The target was a probable nicotinate-nucleotide adenylyltransferase from Bacilli.

Target sequence: MQNATLKKVHGVSESKPSVLVVEDKQRQQVGIMGGTFNPPHLGHLIMAEQVGTQLGLDKVLFMPDATPPHVDTKKTLPAKHRVEMVKRAIADNPLFELSMAEIERGGVSYTYDTIVALKKQYPNTDFYFIIGGDMVDYLPTWHRIDDLVQLVQFVGIQRTGYSRDTPYPVLWVDAPLVDISSTQIRNKVQQSCSIRYLVPTKVADYIEEEGLYRE

Starting minibinder sequence: MKFDVEWRSNADLDKVKEFVEEFIERFLQENLGMHLRTPDGLLAIVIVRPEEPGLIIIGVLFKKEVKMSEELVEKFMKELAEALEKYRKENR

Predicted starting complex, target first:
């Protein structure tokens, strides 16, 4: 593979090169869709698909967080169910892949710690962390955010002609902003309301099969 | 395809991004008959960041639709570096 370094045209012999351009041909470009996925829903899938295809990513990892025992277990299912729902949600899309990285590590799942571990394990991979546009306002509260922005490219979703001001380097993708939340879905199941088109059919089937969220 | 650029410059980051995008538009049109802006979005994403005082990092990520031979890749890298050096000289 070829790497080119260009020097000044006029041969200033004492100057260090001011520009270095290289092709990053060997590196993988990988998106991360993080979340609790309790349950996963079409909002997650739409964001991941649009970011992945518009940026030409090699894959998008769906990465369920660990659920420590201290969280409200009434509202958060055990990882086995959340993982199974994610598997069903992404099964038909070759761009998407499940990552067990946070669940296998356990404990508190700070994104900074996850990215550090991923970059150590996959040194030839660039990571793109996908967030909803409204989450951009909360970036200042993230653990070690000033370090994290140096390790991963944040990608936000916004409609054309709308963007949020942020001091952080967010790459914006123009895609439908869909107001679907796991909380809405859990409430609808509790109330025996339809969740069709809020989640993939195979996820809805699993929720019914296992009797989830009906307590 | 991704290209990484290390550029020793104190240039304004927003103006640099715009300049690089204009360079990419001309390069795509002249060499591939393509446009940077399409109805389905941009064919390349340009990210500009300061690394430290006097050092700017520029990332260029082309969508998969943009296919370049090895010769064209070398041309892109050479011409981009030349364009940035010329920009720096003209904007001192």
């Amino acid at each position: 593979m070829q790497n080119a370094t260009l020097k000044k045209v006029h041969g200033v012999s004492e100057s260090k090169p001011s520009v270095l351009v290289v092709e990053d041909k060997q590196r993988q470009q990988v998106g991360i869709m993080g979340g609790t996925f309790n349950p996963p829903h079409l909002g997650h899938l739409i964001m991941a698909e649009q970011v992945g295809t518009q940026l030409g990513l090699d894959k998008v990892l769906f990465m369920p967080d660990a659920t420590p025992p201290h969280v409200d277990t009434k509202k958060t299912l055990p990882a086995k169910h959340r993982v199974e729902m994610v598997k069903r949600a992404i099964a038909d899309n070759p761009l998407f892949e499940l990552s067990m990285a946070e669940i296998e590590r356990g404990g508190v799942s700070y994104t900074y710690d996850t990215i550090v571990a991923l970059k150590k394990q996959y040194p030839n991979t660039d990571f793109y962390f996908i967030i909803g546009g409204d989450m951009v306002d909360y970036l200042p509260t993230w653990h070690r955010i000033d370090d994290l922005v140096q390790l991963v490219q944040f990608v936000g979703i916004q409609r054309t002609g709308y963007s949020r001001d942020t001091p952080y380097p967010v790459l914006w993708v123009d895609a439908p902003l869909v107001d679907i939340s796991s909380t809405q879905i859990r409430n609808k199941v509790q109330q025996s309301c339809s969740i069709r088109y809020l989640v993939p059919t195979k996820v809805a089937d699993y929720i019914e099969e296992e009797g989830l969220y009906r307590e | 395809m991704k290209f990484d650029v290390e550029w020793r410059s104190n240039a304004d980051l927003d103006k640099v991004k715009e300049f690089v995008e204009e360079f990419i538009e001309r390069f795509l049109q002249e060499n591939l008959g393509m446009h940077l802006r399409t109805p389905d979005g941009l064919l390349a994403i340009v990210i500009v960041r300061p690394e430290e005082p006097g050092l700017i990092i520029i990332g260029v990520l082309f969508k998969k639709e943009v296919k370049m031979s090895e010769e064209l890749v070398e041309k892109f890298m050479k011409e981009l570096a030349e364009a940035l050096e010329k920009y720096r000289k003209e904007n001192r």

Nothing here was measured experimentally; all structures and binding effects are computational predictions.

Trial 1 made Asp4Thr and Ile45His in the binder, and predicted affinity was higher. Asp4, on strand 1, had paired its backbone with target Val22 while holding a negative charge near target Asp24. Threonine kept the pairing and hydrogen-bonded to Asp24, plausibly turning repulsion into attraction. On strand 2, His45 lay against target Leu55 and Leu171, as isoleucine had. Neither edit was tested alone, and both entered the incumbent, the best design so far.

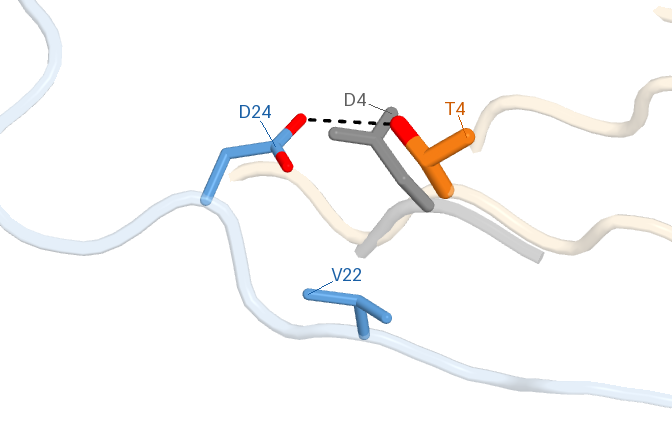
Asp4Thr beside target Val22 and Asp24, with the old side chain gray, the new one orange and target residues blue. Here and below, any dashes link polar atoms that lie close in one sampled model; the text counts only contacts that most of the models share.

Trial 2 put Met77Trp and Glu85His into helix 2, and predicted binding was sharply reduced. Met77 had rested on target Val21, Val22 and Glu23, while Glu85 hydrogen-bonded to target Ser18. The variant could not be placed reliably, so its contacts were unknown. A rigid indole may have fitted poorly where flexible methionine had sat.

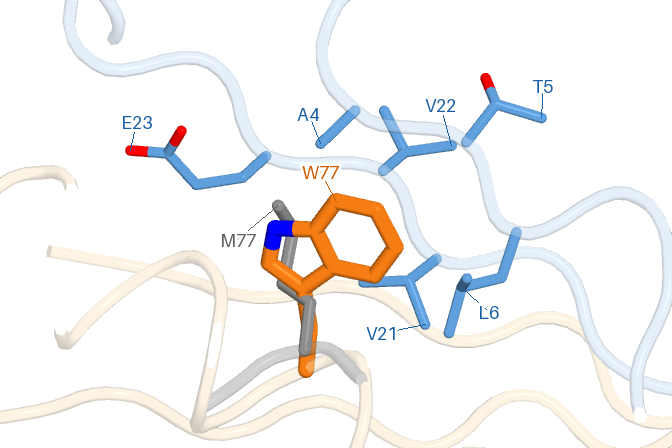
Met77Trp with target residues including Val21, Val22 and Glu23.

Thr4Met and Ala81Val, in trial 3, were expected to hurt. Methionine removed the hydroxyl suited to bonding with target Asp24, and valine added branched bulk where helix 2 met target Val19. Either could have mattered, but the binding geometry was too uncertain to tell.

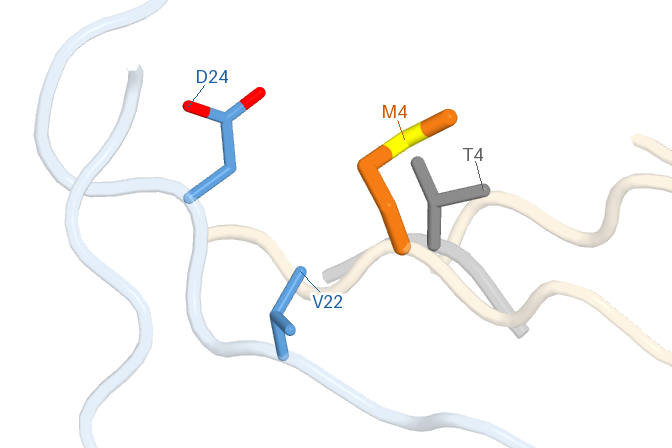
Thr4Met next to target Val22 and Asp24.

Trial 4 combined Val5Met with Arg49Tyr and gave lower predicted affinity. Val5 had touched target Val21 from strand 1, whereas Arg49, on strand 2, had no consistent partner. No dependable complex emerged, though losing valine, whose branched shape suits strands, was one possible cost.

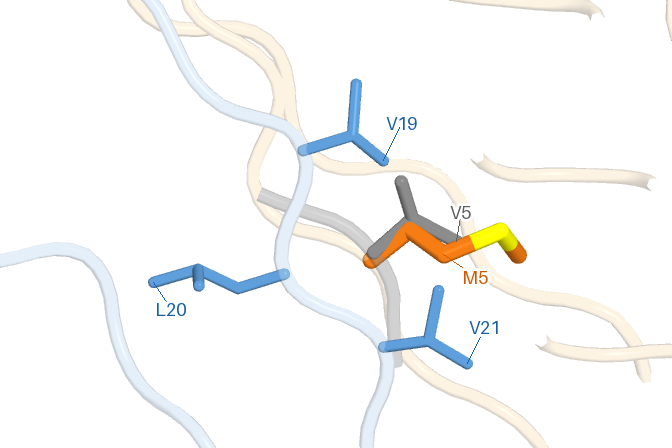
Val5Met alongside target Val19, Leu20 and Val21.

With Ile47Val and Arg49Met in trial 5, the modelled interface deteriorated. Ile47 had reached from strand 2 to target Gln153 and Leu171, and trimming a carbon may have loosened that fit. The variant's position was unresolved, and the loss of arginine could also have contributed.

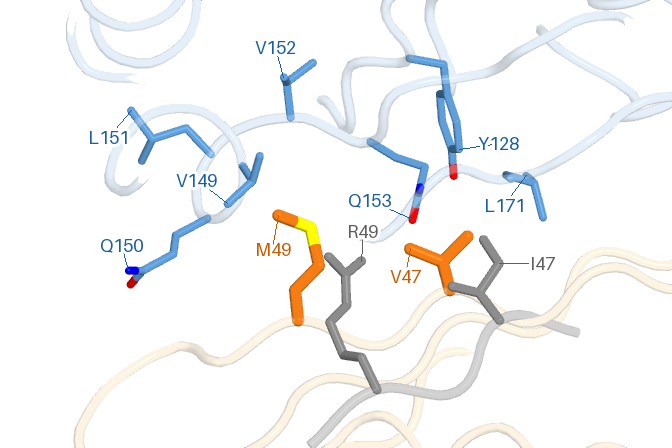
Ile47Val and Arg49Met with target residues including Val149, Gln153 and Leu171.

Trial 6 tried Lys2Arg and Ile47His, which reduced predicted binding. Lys2, on strand 1, had paired its backbone with target Asp24, touched target Gln29 and formed a salt bridge with target Asp126. Arginine preserved the charge in a different shape, while histidine brought a polar ring to the position facing target Leu171. Without a trustworthy pose, neither could be singled out.

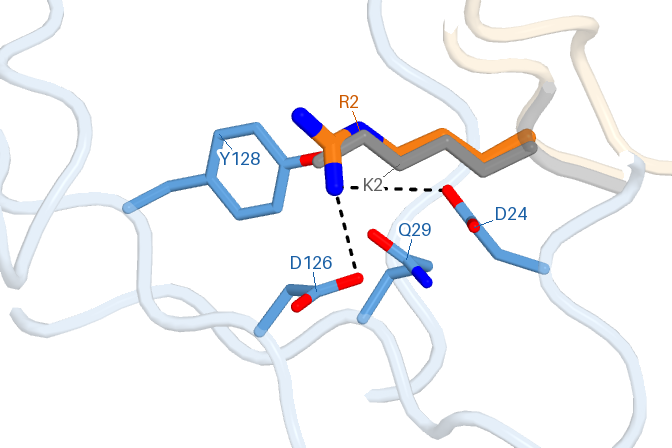
Lys2Arg among target Asp24, Gln29, Asp126 and Tyr128.

Lys2Asn and Glu85Gln followed in trial 7, and predicted affinity was much lower. Both replaced charges with neutral amides, ruling out the salt bridge to target Asp126 and perhaps weakening the hydrogen bond to target Ser18. The prediction did not settle on a binding mode, so the size of the drop went unexplained.

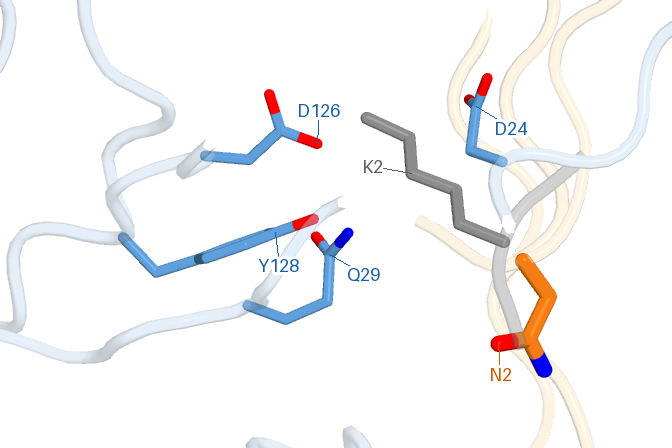
Lys2Asn with target Asp24, Gln29, Asp126 and Tyr128.

Trial 8 introduced Phe3Lys and Arg8Leu, a pair expected to hurt badly. At opposite ends of strand 1, Phe3 had leaned on target Glu23, and Arg8 had lain against target Ser18 and paired with its backbone. The new arrangement was uncertain, but replacing both side chains may have unsettled the strand.

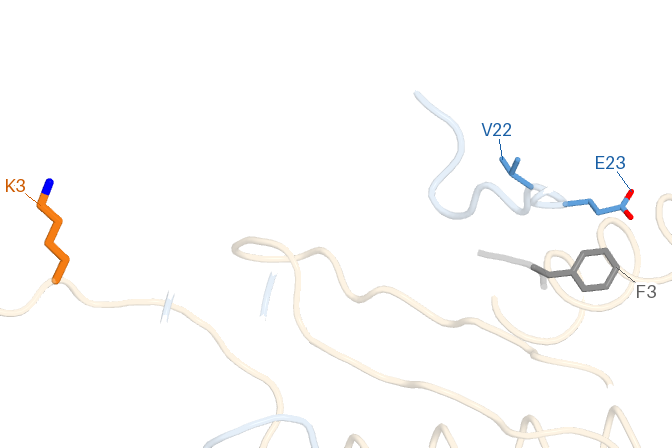
Phe3Lys near target Val22 and Glu23, with the variant laid onto the incumbent's pose.

Trial 9 introduced Trp7Phe and Gly59Lys, and the modelled interface improved greatly. On strand 1, the smaller ring of Phe7 kept the contact with target Val19. On strand 3, Gly59 had made no lasting contact, but lysine reached target Asp126 to form a salt bridge, despite the like charge of nearby target Arg27. Binder Arg37 also gained a bridge to target Asp174. The added charge pairing was a plausible contributor, although the edits were not separated. Both joined the incumbent.

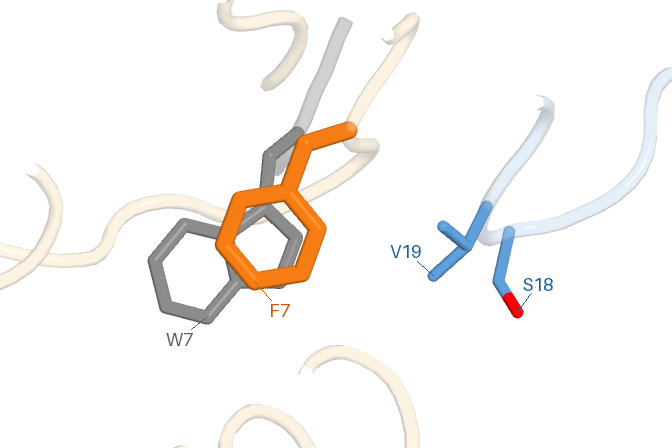
Trp7Phe beside target Ser18 and Val19.

In trial 10, Glu6Met and Arg49Ala lowered predicted affinity. Met6 preserved strand 1's backbone pairing and packing with target Leu20. In this incumbent, however, Arg49 hydrogen-bonded to the target's Gln153 and Val149 backbone and touched its Pro169, and alanine did none of that. This seemed the likelier cost, although binder Arg37 and His45 also lost contacts.

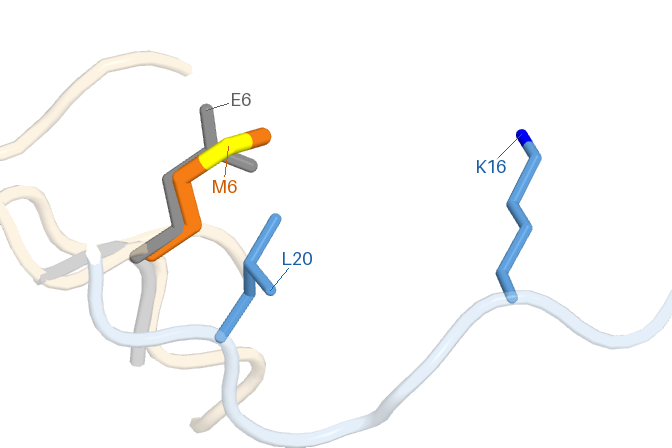
Glu6Met near target Lys16 and Leu20.

Trial 11 paired Phe3Leu with Leu61Lys, and predicted binding was greatly reduced. Leu61, on strand 3, had nestled against target Leu55 and Tyr128, a largely nonpolar patch where a charge would probably be costly. Leu3 also gave up the ring that had met target Glu23. No reliable placement was available to test either explanation.

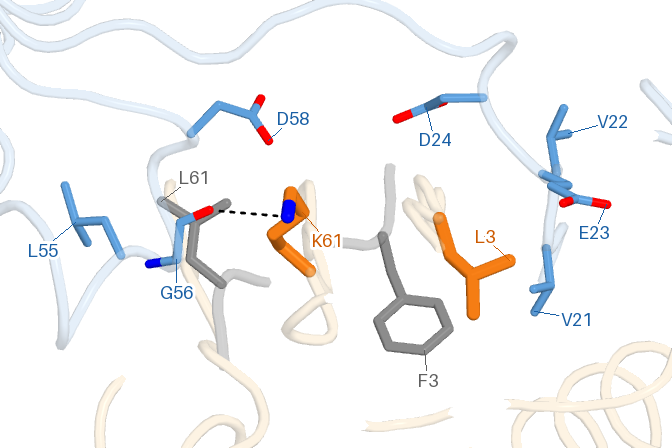
Phe3Leu and Leu61Lys with target residues including Val22, Glu23 and Leu55.

For Glu6Lys and Leu61Glu, in trial 12, predicted affinity was far lower. The first reversed a charge beside target Leu20, and the second put an acid at the position facing target Leu55 and Tyr128. The pose was again doubtful. Both charges had now fared poorly at binder position 61, suggesting a preference for a hydrophobic side chain, though each came with another edit.

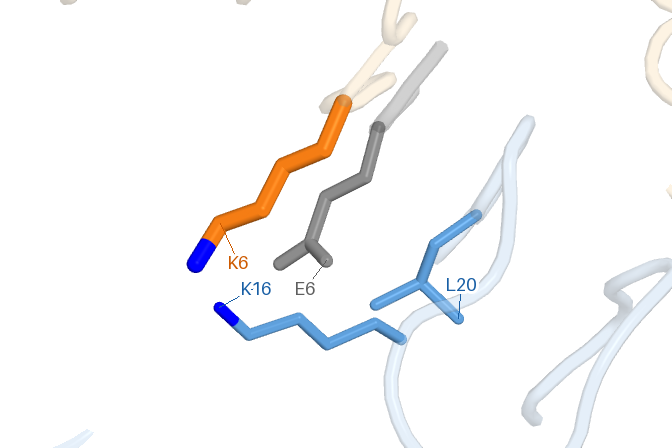
Glu6Lys beside target Lys16 and Leu20.

Trial 13 made Arg8Phe and Lys59Ile, and the modelled interface deteriorated markedly. Phe8 held on to target Ser18 but no longer touched target Lys16. Ile59 lost the salt bridge to target Asp126 and found no replacement, while binder Arg37, His45 and Arg49 also shed contacts. Removing like charges near target Lys16 and Arg27 apparently did not compensate, consistent with a useful role for Lys59.

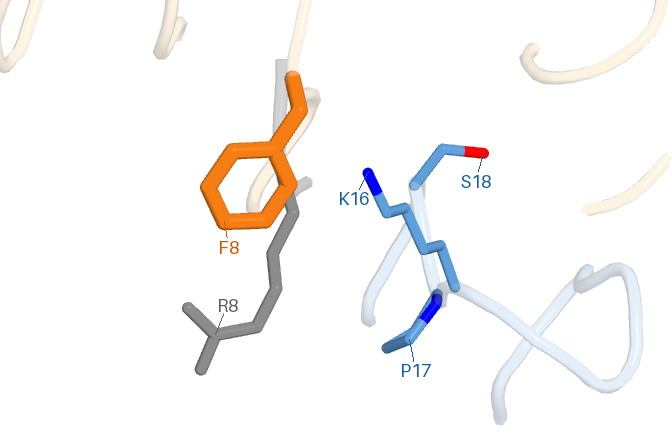
Arg8Phe alongside target Lys16, Pro17 and Ser18.

Trial 14 made Lys2Ser and Val73Lys, and predicted binding was greatly improved. Ser2 gave up lysine's salt bridge, by then with target Asp58, but kept the backbone pairing with target Asp24 and added a hydrogen bond to that residue. On helix 2, Val73 had only grazed target Glu23, whereas lysine lay along it and formed a salt bridge. Binder Lys59 also gained a bridge to target Asp24 and a hydrogen bond to target Gln29. Together the edits seemed to match this acidic stretch better, even though binder Arg37 lost its bridge, and both were carried forward.

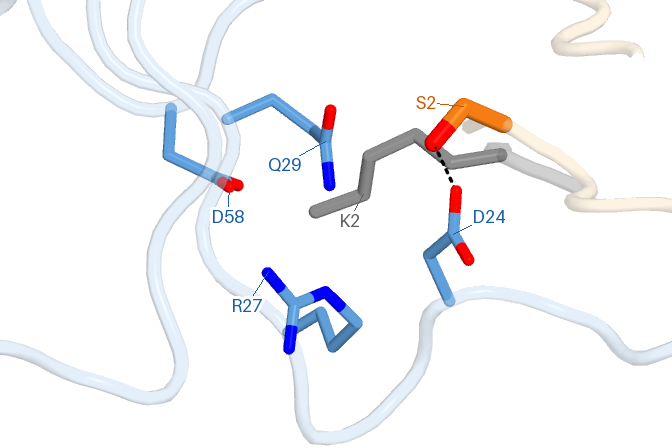
Lys2Ser among target Asp24, Arg27, Gln29 and Asp58.

Pro50Leu and Ala81Leu, in trial 15, were expected to hurt considerably. Leu81 packed against target Val19 and Val21, which alanine had only brushed, and position 50 on strand 2 had no regular target partner before or after. The contacts did not explain the result, though strain within the binder was possible.

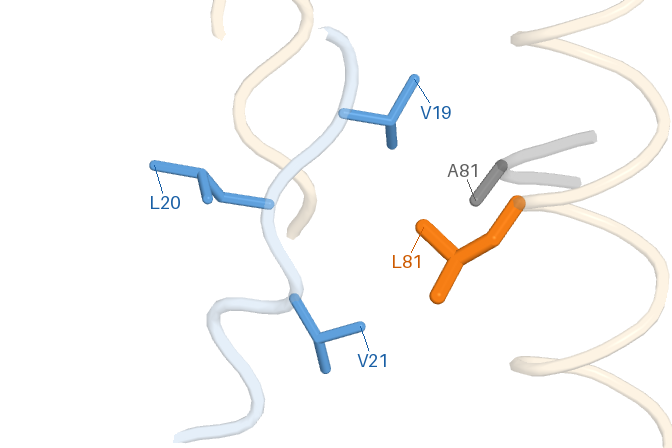
Ala81Leu beside target Val19, Leu20 and Val21.

Trial 16 combined Phe3His with His45Glu, leaving predicted affinity much lower. Phe3 had covered target Val22 and Glu23, and His45 had sat against target Gln54, Leu55 and Leu171. A more polar ring and a carboxylate may have suited these partly greasy surfaces poorly, but the variant had no convincing bound arrangement to inspect.

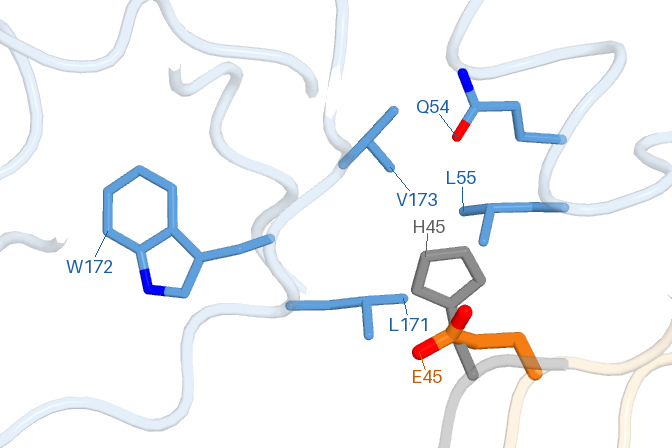
His45Glu with target residues including Gln54, Leu55 and Leu171.

The best design overall was the incumbent from trial 14, carrying Lys2Ser, Asp4Thr, Trp7Phe, Ile45His, Gly59Lys and Val73Lys. Its predicted affinity was far higher than the starting design's, and its interface was modelled with confidence.

Final sequence: MSFTVEFRSNADLDKVKEFVEEFIERFLQENLGMHLRTPDGLLAHVIVRPEEPGLIIIKVLFKKEVKMSEELKEKFMKELAEALEKYRKENR

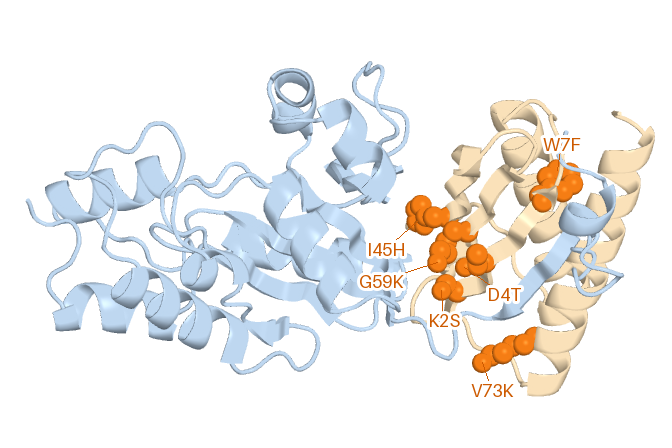
The whole final complex, with the target pale blue, the binder pale orange and side chains that differ from the start as orange spheres.

Against this target, the predictions favored a binder strand whose positions 2, 4, 6 and 8 paired backbone to backbone with target Asp24, Val22, Leu20 and Ser18. Between them, hydrophobic Phe3, Val5 and Phe7 covered the target's Val19 to Glu23 stretch, helped by Met77, Leu80 and Leu84 from helix 2. Around the target's acids, they favored small hydroxyl side chains at binder positions 2 and 4 for Asp24, lysine at 59 for Asp24 and Asp126, and lysine at 73 for Glu23. The target patch around Leu55, Tyr128 and Leu171 was best served by uncharged packing from binder His45, Ile47 and Leu61.

Because edits always came in pairs, the warnings about single positions remained inferences. The predictions disfavored variants that put a charge at binder position 61 or an acid at 45, replaced Phe3 or Lys59, or added bulk at 77 or 81. Every variant that replaced binder Glu6, Ile47, Arg8, Arg49 or Glu85 also fell behind, making those side chains sensible ones to keep.